A tyrosine on one of the target's strands sits at the heart of this site, offering a broad aromatic ring for packing and a hydroxyl for hydrogen bonding. The target is a DUF4258 domain-containing protein from a Candidatus Woesearchaeota archaeon, possibly just one domain of it, and the binder is a 116-residue nanobody. All structures and binding outcomes described here were computed, not measured.

Target sequence: MSEHIARTYVSAYRGRLYPTKAAVRELLDLGLRLEDCVRILEDGYAPRKRKKGTVERWLDRGKKTYNVVAARSCDALGEGIWLVIHVGCFTRHRLRLRRKHGEER

Starting nanobody: EVQLQASGGGLVQAGGSLRLSCAASRSLSDFIVMGWYRQAPGKQRELVASIYIDGRLKYPDSVKGRFAISRDNAENTVYLQMNSLKPEDTAVYYCNTLTDRNRSFWGQGTQVTVSS

Structure prediction before any mutation:
Amino acid sequence: MSEHIARTYVSAYRGRLYPTKAAVRELLDLGLRLEDCVRILEDGYAPRKRKKGTVERWLDRGKKTYNVVAARSCDALGEGIWLVIHVGCFTRHRLRLRRKHGEER
Amino acid sequence: EVQLQASGGGLVQAGGSLRLSCAASRSLSDFIVMGWYRQAPGKQRELVASIYIDGRLKYPDSVKGRFAISRDNAENTVYLQMNSLKPEDTAVYYCNTLTDRNRSFWGQGTQVTVSS
């Protein structure tokens, strides 16, 4: 049981993920789990500059792009964590992502 | 603003059980995580159990298998069932929550004393 929480740690951002209410709904709608957000955050790419304390990562899968937005926070003991505030998916039909697609090779 | 009311502490013999309650002033659906923490004299406050909004649970090894956190969304209350209590579990127990607006709130403590 506690190992589910251990698998929600993101090494690249040195913090555990906690989903917001909105993110839980979005994960359910997409058929994803919080562990998928770990993968998107560790392996994805940044589509744009982010404000301090917020990260946004996109991960391409076929014609679709999955994205995660997370905000920096602390747990009750002061340890750094990340709140997943948005999880999304869209179908790529434009060239704005072709540079990233080609860079995988 | 969130108010948390912890209750259910007391004196119990080793091997016994207690159930703590943490009543919240609003819906538990507003809380990303609720947790129980404890502090014994001369020691740092430590996590005892937490339950996340998506139902995931977390326990340190020192209580795993003996303690169980649960929630009742209809009563806006989170519980800590403590079984097989040991003198080392003696502490003041506190509940805490982190809201989806990134705010943290503490309840007042409830004393648990386990006699040998």

Residues are numbered sequentially along each chain, without an antibody numbering scheme. In the starting model that tyrosine, Tyr18, was surrounded by the binder's Ile32 and Val33 from CDR1 and Tyr52 from CDR2. Other CDR2 residues reached the target's helical Ile5, Lys21 and Val24. On another part of the site, the binder's framework residues Tyr37 and Trp106 and its CDR3 residue Asn96 gathered around Ala76 in a target loop. Each mutant was built on the current lead, initially this starting design, and compared with it.

## Mutant 1: Y52I+I53D

Y52I+I53D, both in CDR2, gave a far poorer predicted binder. The binder's Tyr52 had packed against the target's Ile5 and Tyr18 and hydrogen-bonded to the latter, while Ile53 had rested on Pro19 and Lys21. No reliable pose emerged for the mutant. Isoleucine cannot make that hydrogen bond, and aspartate suits a proline surface badly, so either replacement could have been responsible.

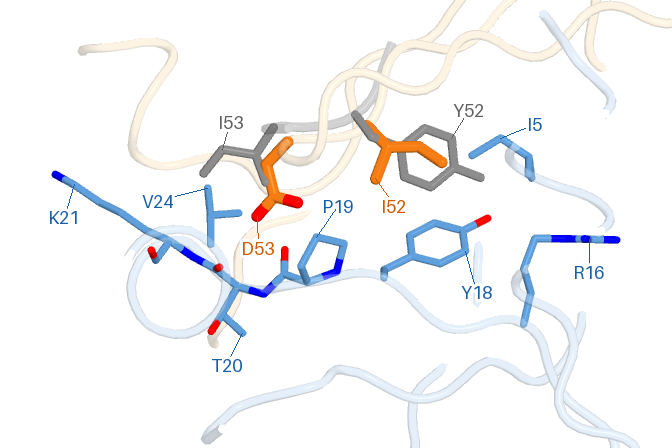
Y52I+I53D near the target's Ile5, Tyr18, Pro19 and Lys21, with old side chains gray, new ones orange and target residues blue. Only one of the repeated predictions is pictured each time, with dashes for its possible hydrogen bonds; only those that persist from model to model count as bonds in the text.

## Mutant 2: Y52F+R56L

The CDR2 pair Y52F+R56L was computed to be unfavorable. Phe52 still lay against the target's Tyr18 but lost the hydrogen bond and the Ile5 contact. Arg56 had packed on the target's Ile5 and Leu34 and formed a salt bridge with Glu35, whereas Leu56 met only His4. Giving up these polar interactions probably outweighed the new packing, and the starting design remained the current lead.

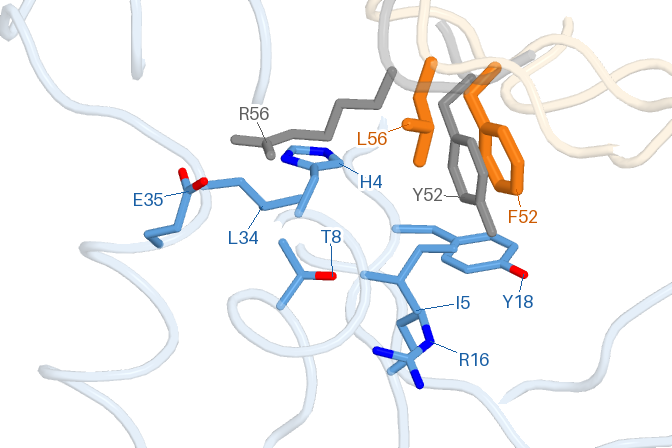
Y52F+R56L with the target's His4, Ile5, Tyr18, Leu34 and Glu35.

## Mutant 3: R56Y+D100N

R56Y+D100N produced a better predicted binder. The pose shifted, and Tyr56 left arginine's old partners to pack against the target's Arg16, a reasonable neighbor for an aromatic ring. In CDR3, Asp100 had only grazed the target's Lys21, but Asn100 packed on Thr20 and Lys21 and made a backbone-to-backbone hydrogen bond with Lys21.

The binder's Asp54 also gained a salt bridge to Arg16 and a hydrogen bond to Tyr18, while Ile53 moved from Pro19 and Lys21 onto Tyr18. With so much rearranged, neither replacement could be credited alone. Both were carried forward in the new current lead.

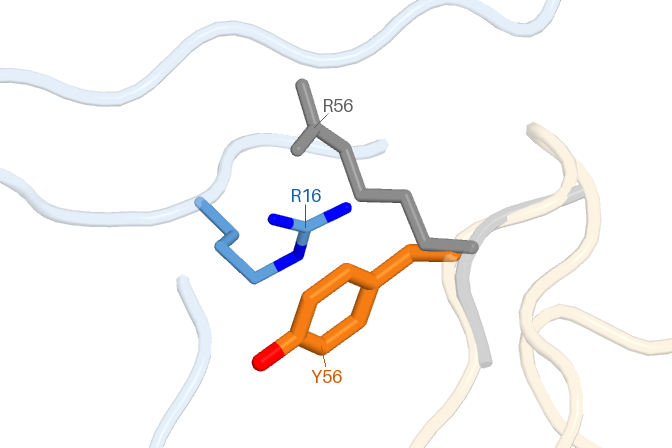
R56Y beside the target's Arg16.

## Mutant 4: I32K+Y56K

I32K+Y56K was predicted to be severely damaging. In the current lead, Ile32 of CDR1 packed on the target's Tyr18 and Tyr56 on its Arg16. The mutant could not be placed with confidence. Plausibly, one lysine brought charge into a hydrophobic contact while the other was repelled by the arginine.

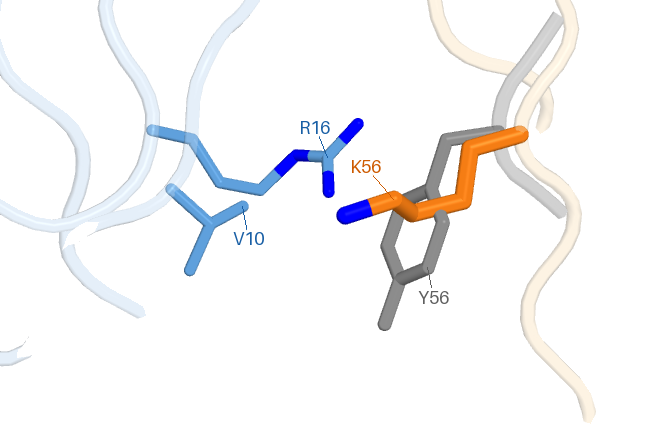
Y56K with the target's Val10 and Arg16.

## Mutant 5: S29V+K58M

With S29V+K58M, the nanobody became a much poorer predicted binder. Ser29 in CDR1 had no persistent contact with the target, but Lys58 in CDR2 formed a salt bridge with the target's Glu79 in the current lead. Methionine is similarly long but uncharged, so losing that bridge was one possible cause. The mutant had no dependable pose, and an effect of Val29 on loop shape could not be excluded.

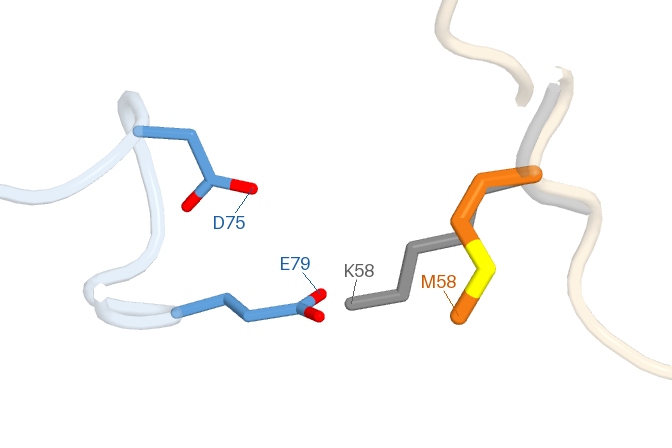
K58M near the target's Asp75 and Glu79.

## Mutant 6: Y56D+N96D

Y56D+N96D was computed to be highly unfavorable. It removed the binder's ring from the target's Arg16 and put a charge at CDR3 position 96, where asparagine had packed on Ala76. No convincing complex was modelled. Aspartate is nearly the same shape as asparagine, but an alanine offers nothing to compensate for burying a carboxylate.

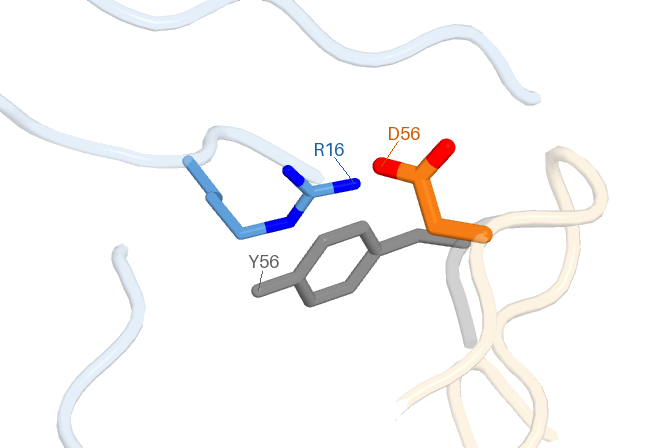
Y56D next to the target's Arg16.

## Mutant 7: S29L+N96D

S29L+N96D was also predicted to be very damaging. Again the pose was uncertain, although this time Tyr56 was intact and the accompanying replacement was at a serine with no lasting target contact. That strengthened the suspicion that Asp96 was ill suited to the target's Ala76, though it was never tested alone.

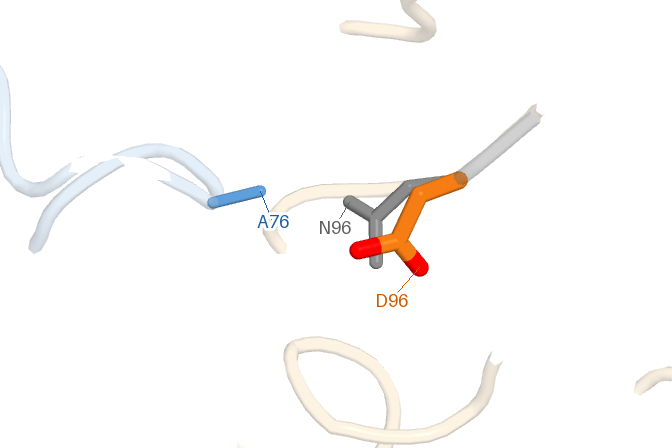
N96D beside the target's Ala76.

## Mutant 8: I32F+Y56W

I32F+Y56W made a far poorer predicted binder. Both replacements enlarged binder residues that already touched the target, Ile32 at Tyr18 and Tyr56 at Arg16. Bigger rings add contact only where there is room for them. Crowding was therefore a possible explanation, but the model was too uncertain to show it.

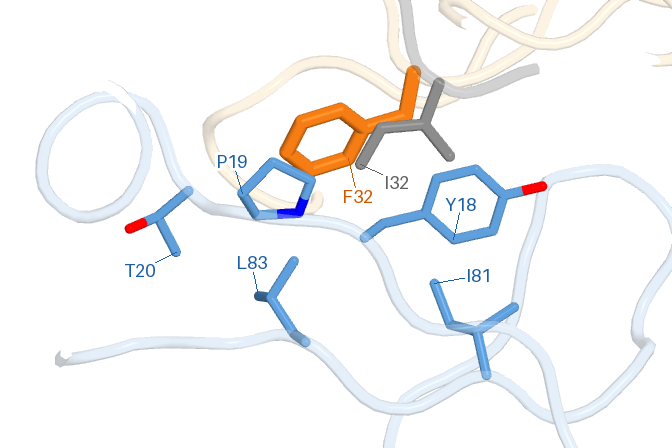
I32F among the target's Tyr18, Pro19, Thr20, Ile81 and Leu83.

## Mutant 9: Y56E+N100E

The replacements Y56E+N100E were computed to be unfavorable. Glutamate might have been expected to pair with the target's Arg16, but the pose shifted and Glu56 merely brushed His4. The binder's Asp54 lost its own bridge to Arg16. Glu100 kept the packing on the target's Thr20 and Lys21 and hydrogen-bonded to the Lys21 backbone, which suggested that more of the cost arose around position 56.

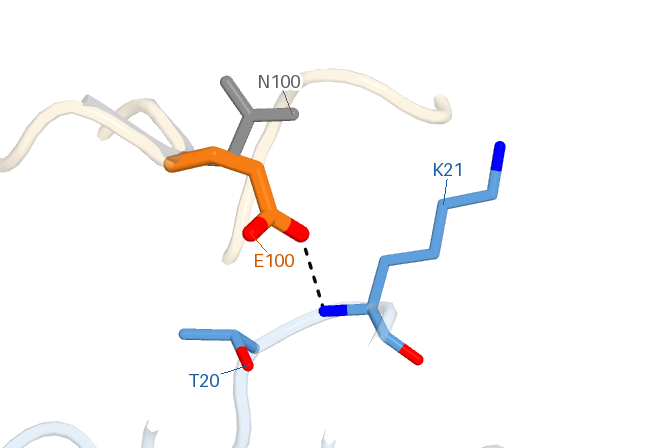
N100E with the target's Thr20 and Lys21.

## Mutant 10: Y56A+N100D

Y56A+N100D yielded a poorer predicted binder. Ala56 made no consistent contact, and Asp100 only skimmed the target's Thr20 and Lys21, without asparagine's backbone hydrogen bond. In the shifted pose the binder's Asp30 gained a salt bridge to Lys21, but Asp54 lost the one to Arg16. The new ion pair apparently did not make up for the losses, and mutant 3 remained the current lead.

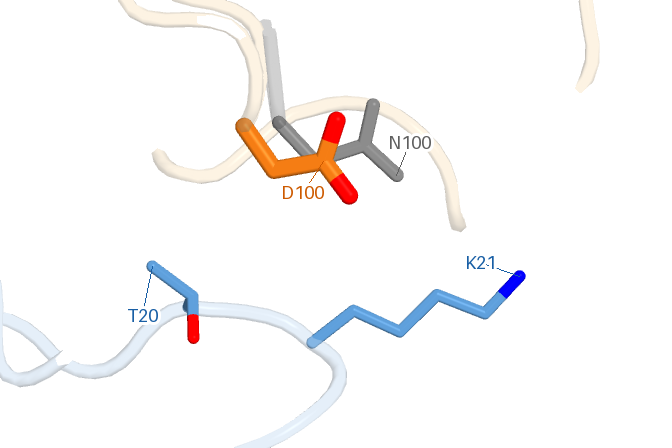
N100D with the target's Thr20 and Lys21.

## Mutant 11: Y52E+K58R

Y52E+K58R, both in CDR2, was predicted to be advantageous. Tyr52 had packed on the target's Tyr18 and hydrogen-bonded to Asp75. Glu52 kept the Tyr18 packing and formed a salt bridge with Arg16, taking over that role from the binder's Asp54. Glutamate can do both jobs because it has a short hydrocarbon stretch beneath its charged tip. Position 58 traded its salt bridge with the target's Glu79 for packing on Ile5.

The pose moved, restoring the binder's Ile32 to Thr20, Val33 to Tyr18 and Ile53 to Pro19. Combining this packing with an Arg16 bridge may explain the gain, although the two replacements were not separated. This mutant became the current lead, with Tyr56 now packing on the target's His4 and hydrogen-bonding to Ser2.

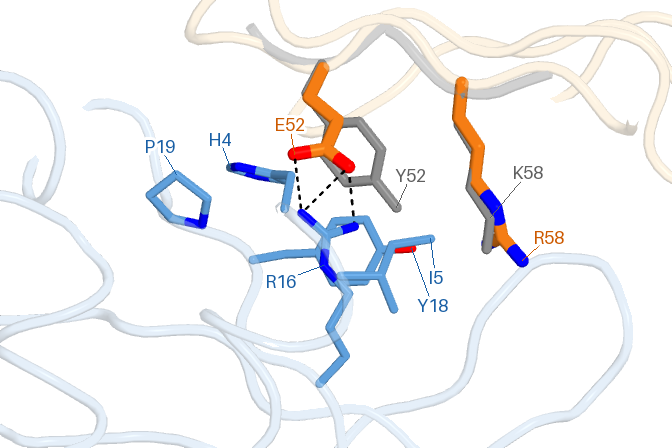
Y52E+K58R with the target's His4, Ile5, Arg16, Tyr18 and Pro19.

## Mutant 12: E52Y+Y56R

Restoring two starting residues with E52Y+Y56R gave a much poorer predicted binder. Tyr52 packed on the target's Tyr18 but could not replace the salt bridge to Arg16. Arg56 lost the Ser2 and His4 contacts and sat close to Arg16, so an attraction there gave way to a likely repulsion. The pose shifted, undoing the packing that the binder's Ile32, Val33 and Ile53 had just regained.

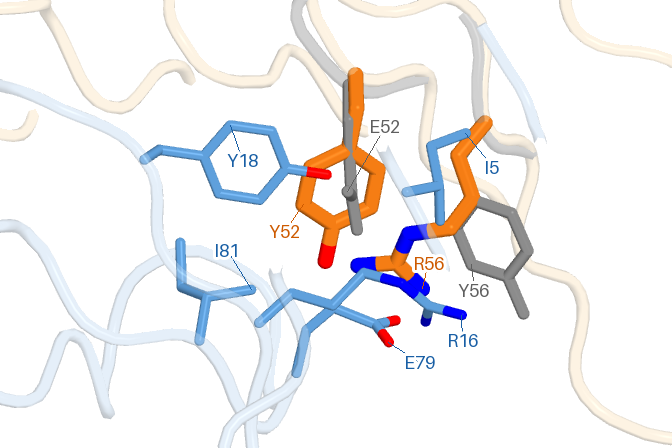
E52Y+Y56R near the target's Ile5, Arg16 and Tyr18.

## Mutant 13: I32H+Y56N

I32H+Y56N was computed to be strongly unfavorable. In the current lead, the binder's Ile32 nestled against the target's Tyr18, Thr20 and Leu83, a largely nonpolar patch that probably suits histidine less well. Asn56 also removed the ring that had met His4. Without a trustworthy pose, the two effects could not be told apart.

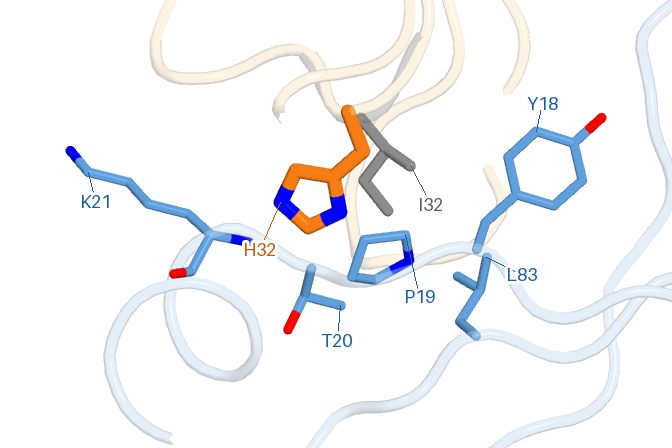
I32H among the target's Tyr18, Thr20 and Leu83.

## Mutant 14: N96F+L98V

The CDR3 pair N96F+L98V was predicted to be severely damaging. Asn96 had packed on the target's Ala76, and Leu98 had only lightly touched Ser73, Cys74, Ile81 and Leu83. The mutant settled into no clear pose. Phenylalanine may have been too bulky beside Ala76, or the shorter, branched valine may have altered the loop.

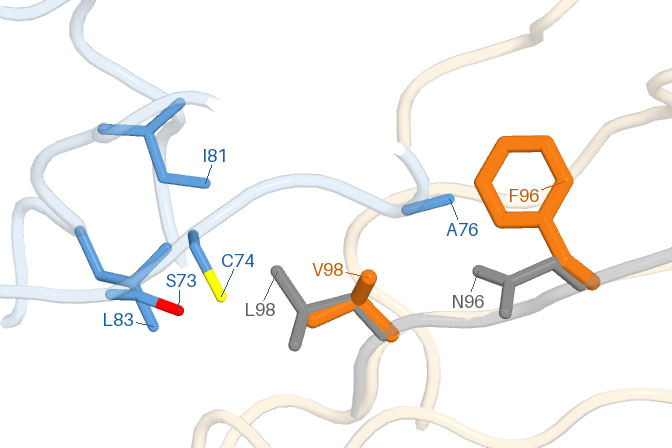
N96F+L98V with the target's Ser73, Cys74, Ala76, Ile81 and Leu83.

## Mutant 15: R58I+L98V

R58I+L98V likewise led to a far poorer predicted binder. Arg58 had packed on the target's Ile5, which isoleucine might seem able to do, yet no reliable complex was obtained. The slight contacts of Leu98 did not explain so large a drop. Still, L98V was shared with the previous mutant, hinting that the leucine mattered more than its contacts implied.

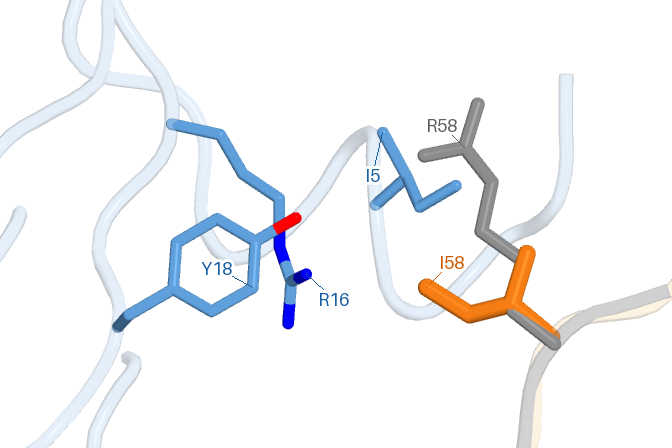
R58I near the target's Ile5, Arg16 and Tyr18.

## Mutant 16: D54G+Y56D

D54G+Y56D in CDR2 was computed to be unfavorable. Asp54 had been only marginally in touch with the target's Pro19 and Val24, and Gly54 still brushed Val24. Asp56 lost tyrosine's contacts with Ser2 and His4. Elsewhere, the binder's Glu52 lost its bridge to Arg16, Arg58 left Ile5, and Asn102 lost a hydrogen bond to the Arg72 backbone. A more flexible CDR2 may have held its side chains in place less well.

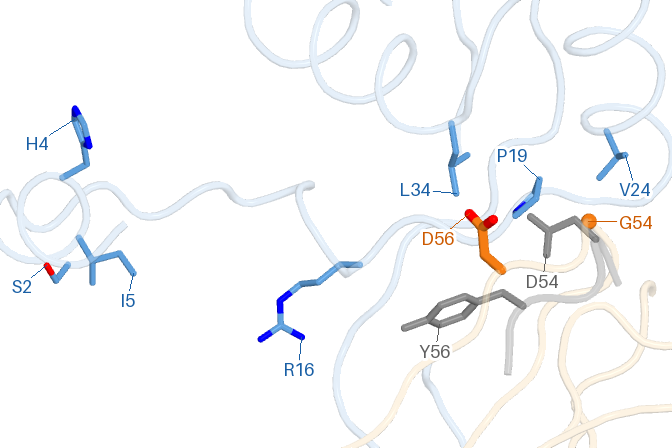
D54G+Y56D with the target's Ser2, His4, Arg16, Pro19 and Val24.

## Mutant 17: Y56A+R58S

Y56A+R58S was predicted to be tolerated, performing about as well as the current lead without displacing it. Ala56 still packed on the target's His4 and Ser58 on Ile5, though the hydrogen bonds from position 56 to Ser2 and from the binder's Asn102 to the Arg72 backbone disappeared. The Glu52 bridge to Arg16 survived. In this pose, large side chains at 56 and 58 appeared dispensable.

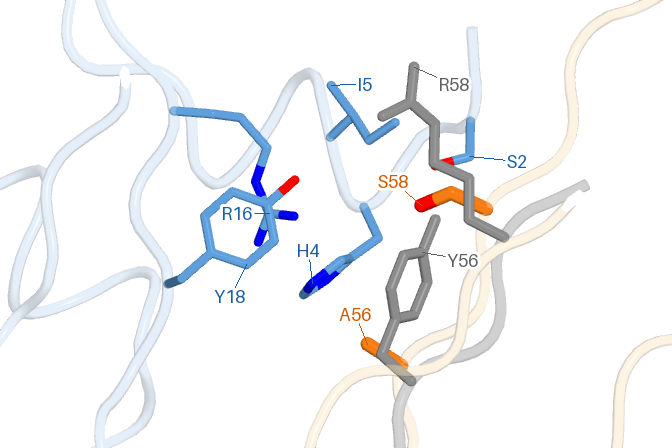
Y56A+R58S with the target's Ser2, His4, Ile5 and Arg16.

## What the target wants from a binder

The best design overall was mutant 11, carrying Y52E+R56Y+K58R+D100N. It was a better predicted binder than the starting nanobody, and its interface was modelled with moderate confidence.

Final nanobody: EVQLQASGGGLVQAGGSLRLSCAASRSLSDFIVMGWYRQAPGKQRELVASIEIDGYLRYPDSVKGRFAISRDNAENTVYLQMNSLKPEDTAVYYCNTLTNRNRSFWGQGTQVTVSS

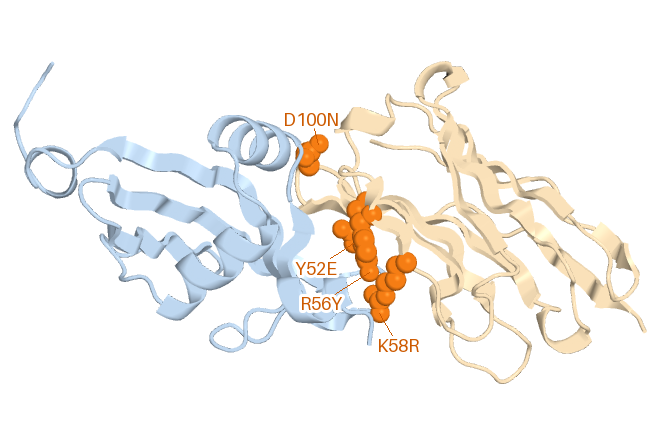
The final complex, with the target pale blue, the binder pale orange and side chains that differ from the start as orange spheres.

The predictions favored compact hydrophobic residues around the target's Tyr18 and Pro19, supplied by the binder's Ile32, Val33 and Ile53, together with a glutamate at 52 that both packed on Tyr18 and paired with Arg16. In CDR3 they favored neutral amides: Asn100 at the target's Lys21, Asn102 at Arg72 and Ser73, and Asn96 at Ala76. The framework's Tyr37, Arg45 and Trp106, never varied, covered the target's Ala76 and Leu77. Tyrosine at 56 and arginine at 58 fitted against His4 and Ile5, but alanine and serine together served about equally well.

The predictions disfavored a charge of either sign at 56 once tyrosine was in place, charged or aromatic residues at 32, aspartate or phenylalanine at 96, and valine in place of Leu98. Because every replacement was tested with a partner, these preferences remain inferences about individual positions.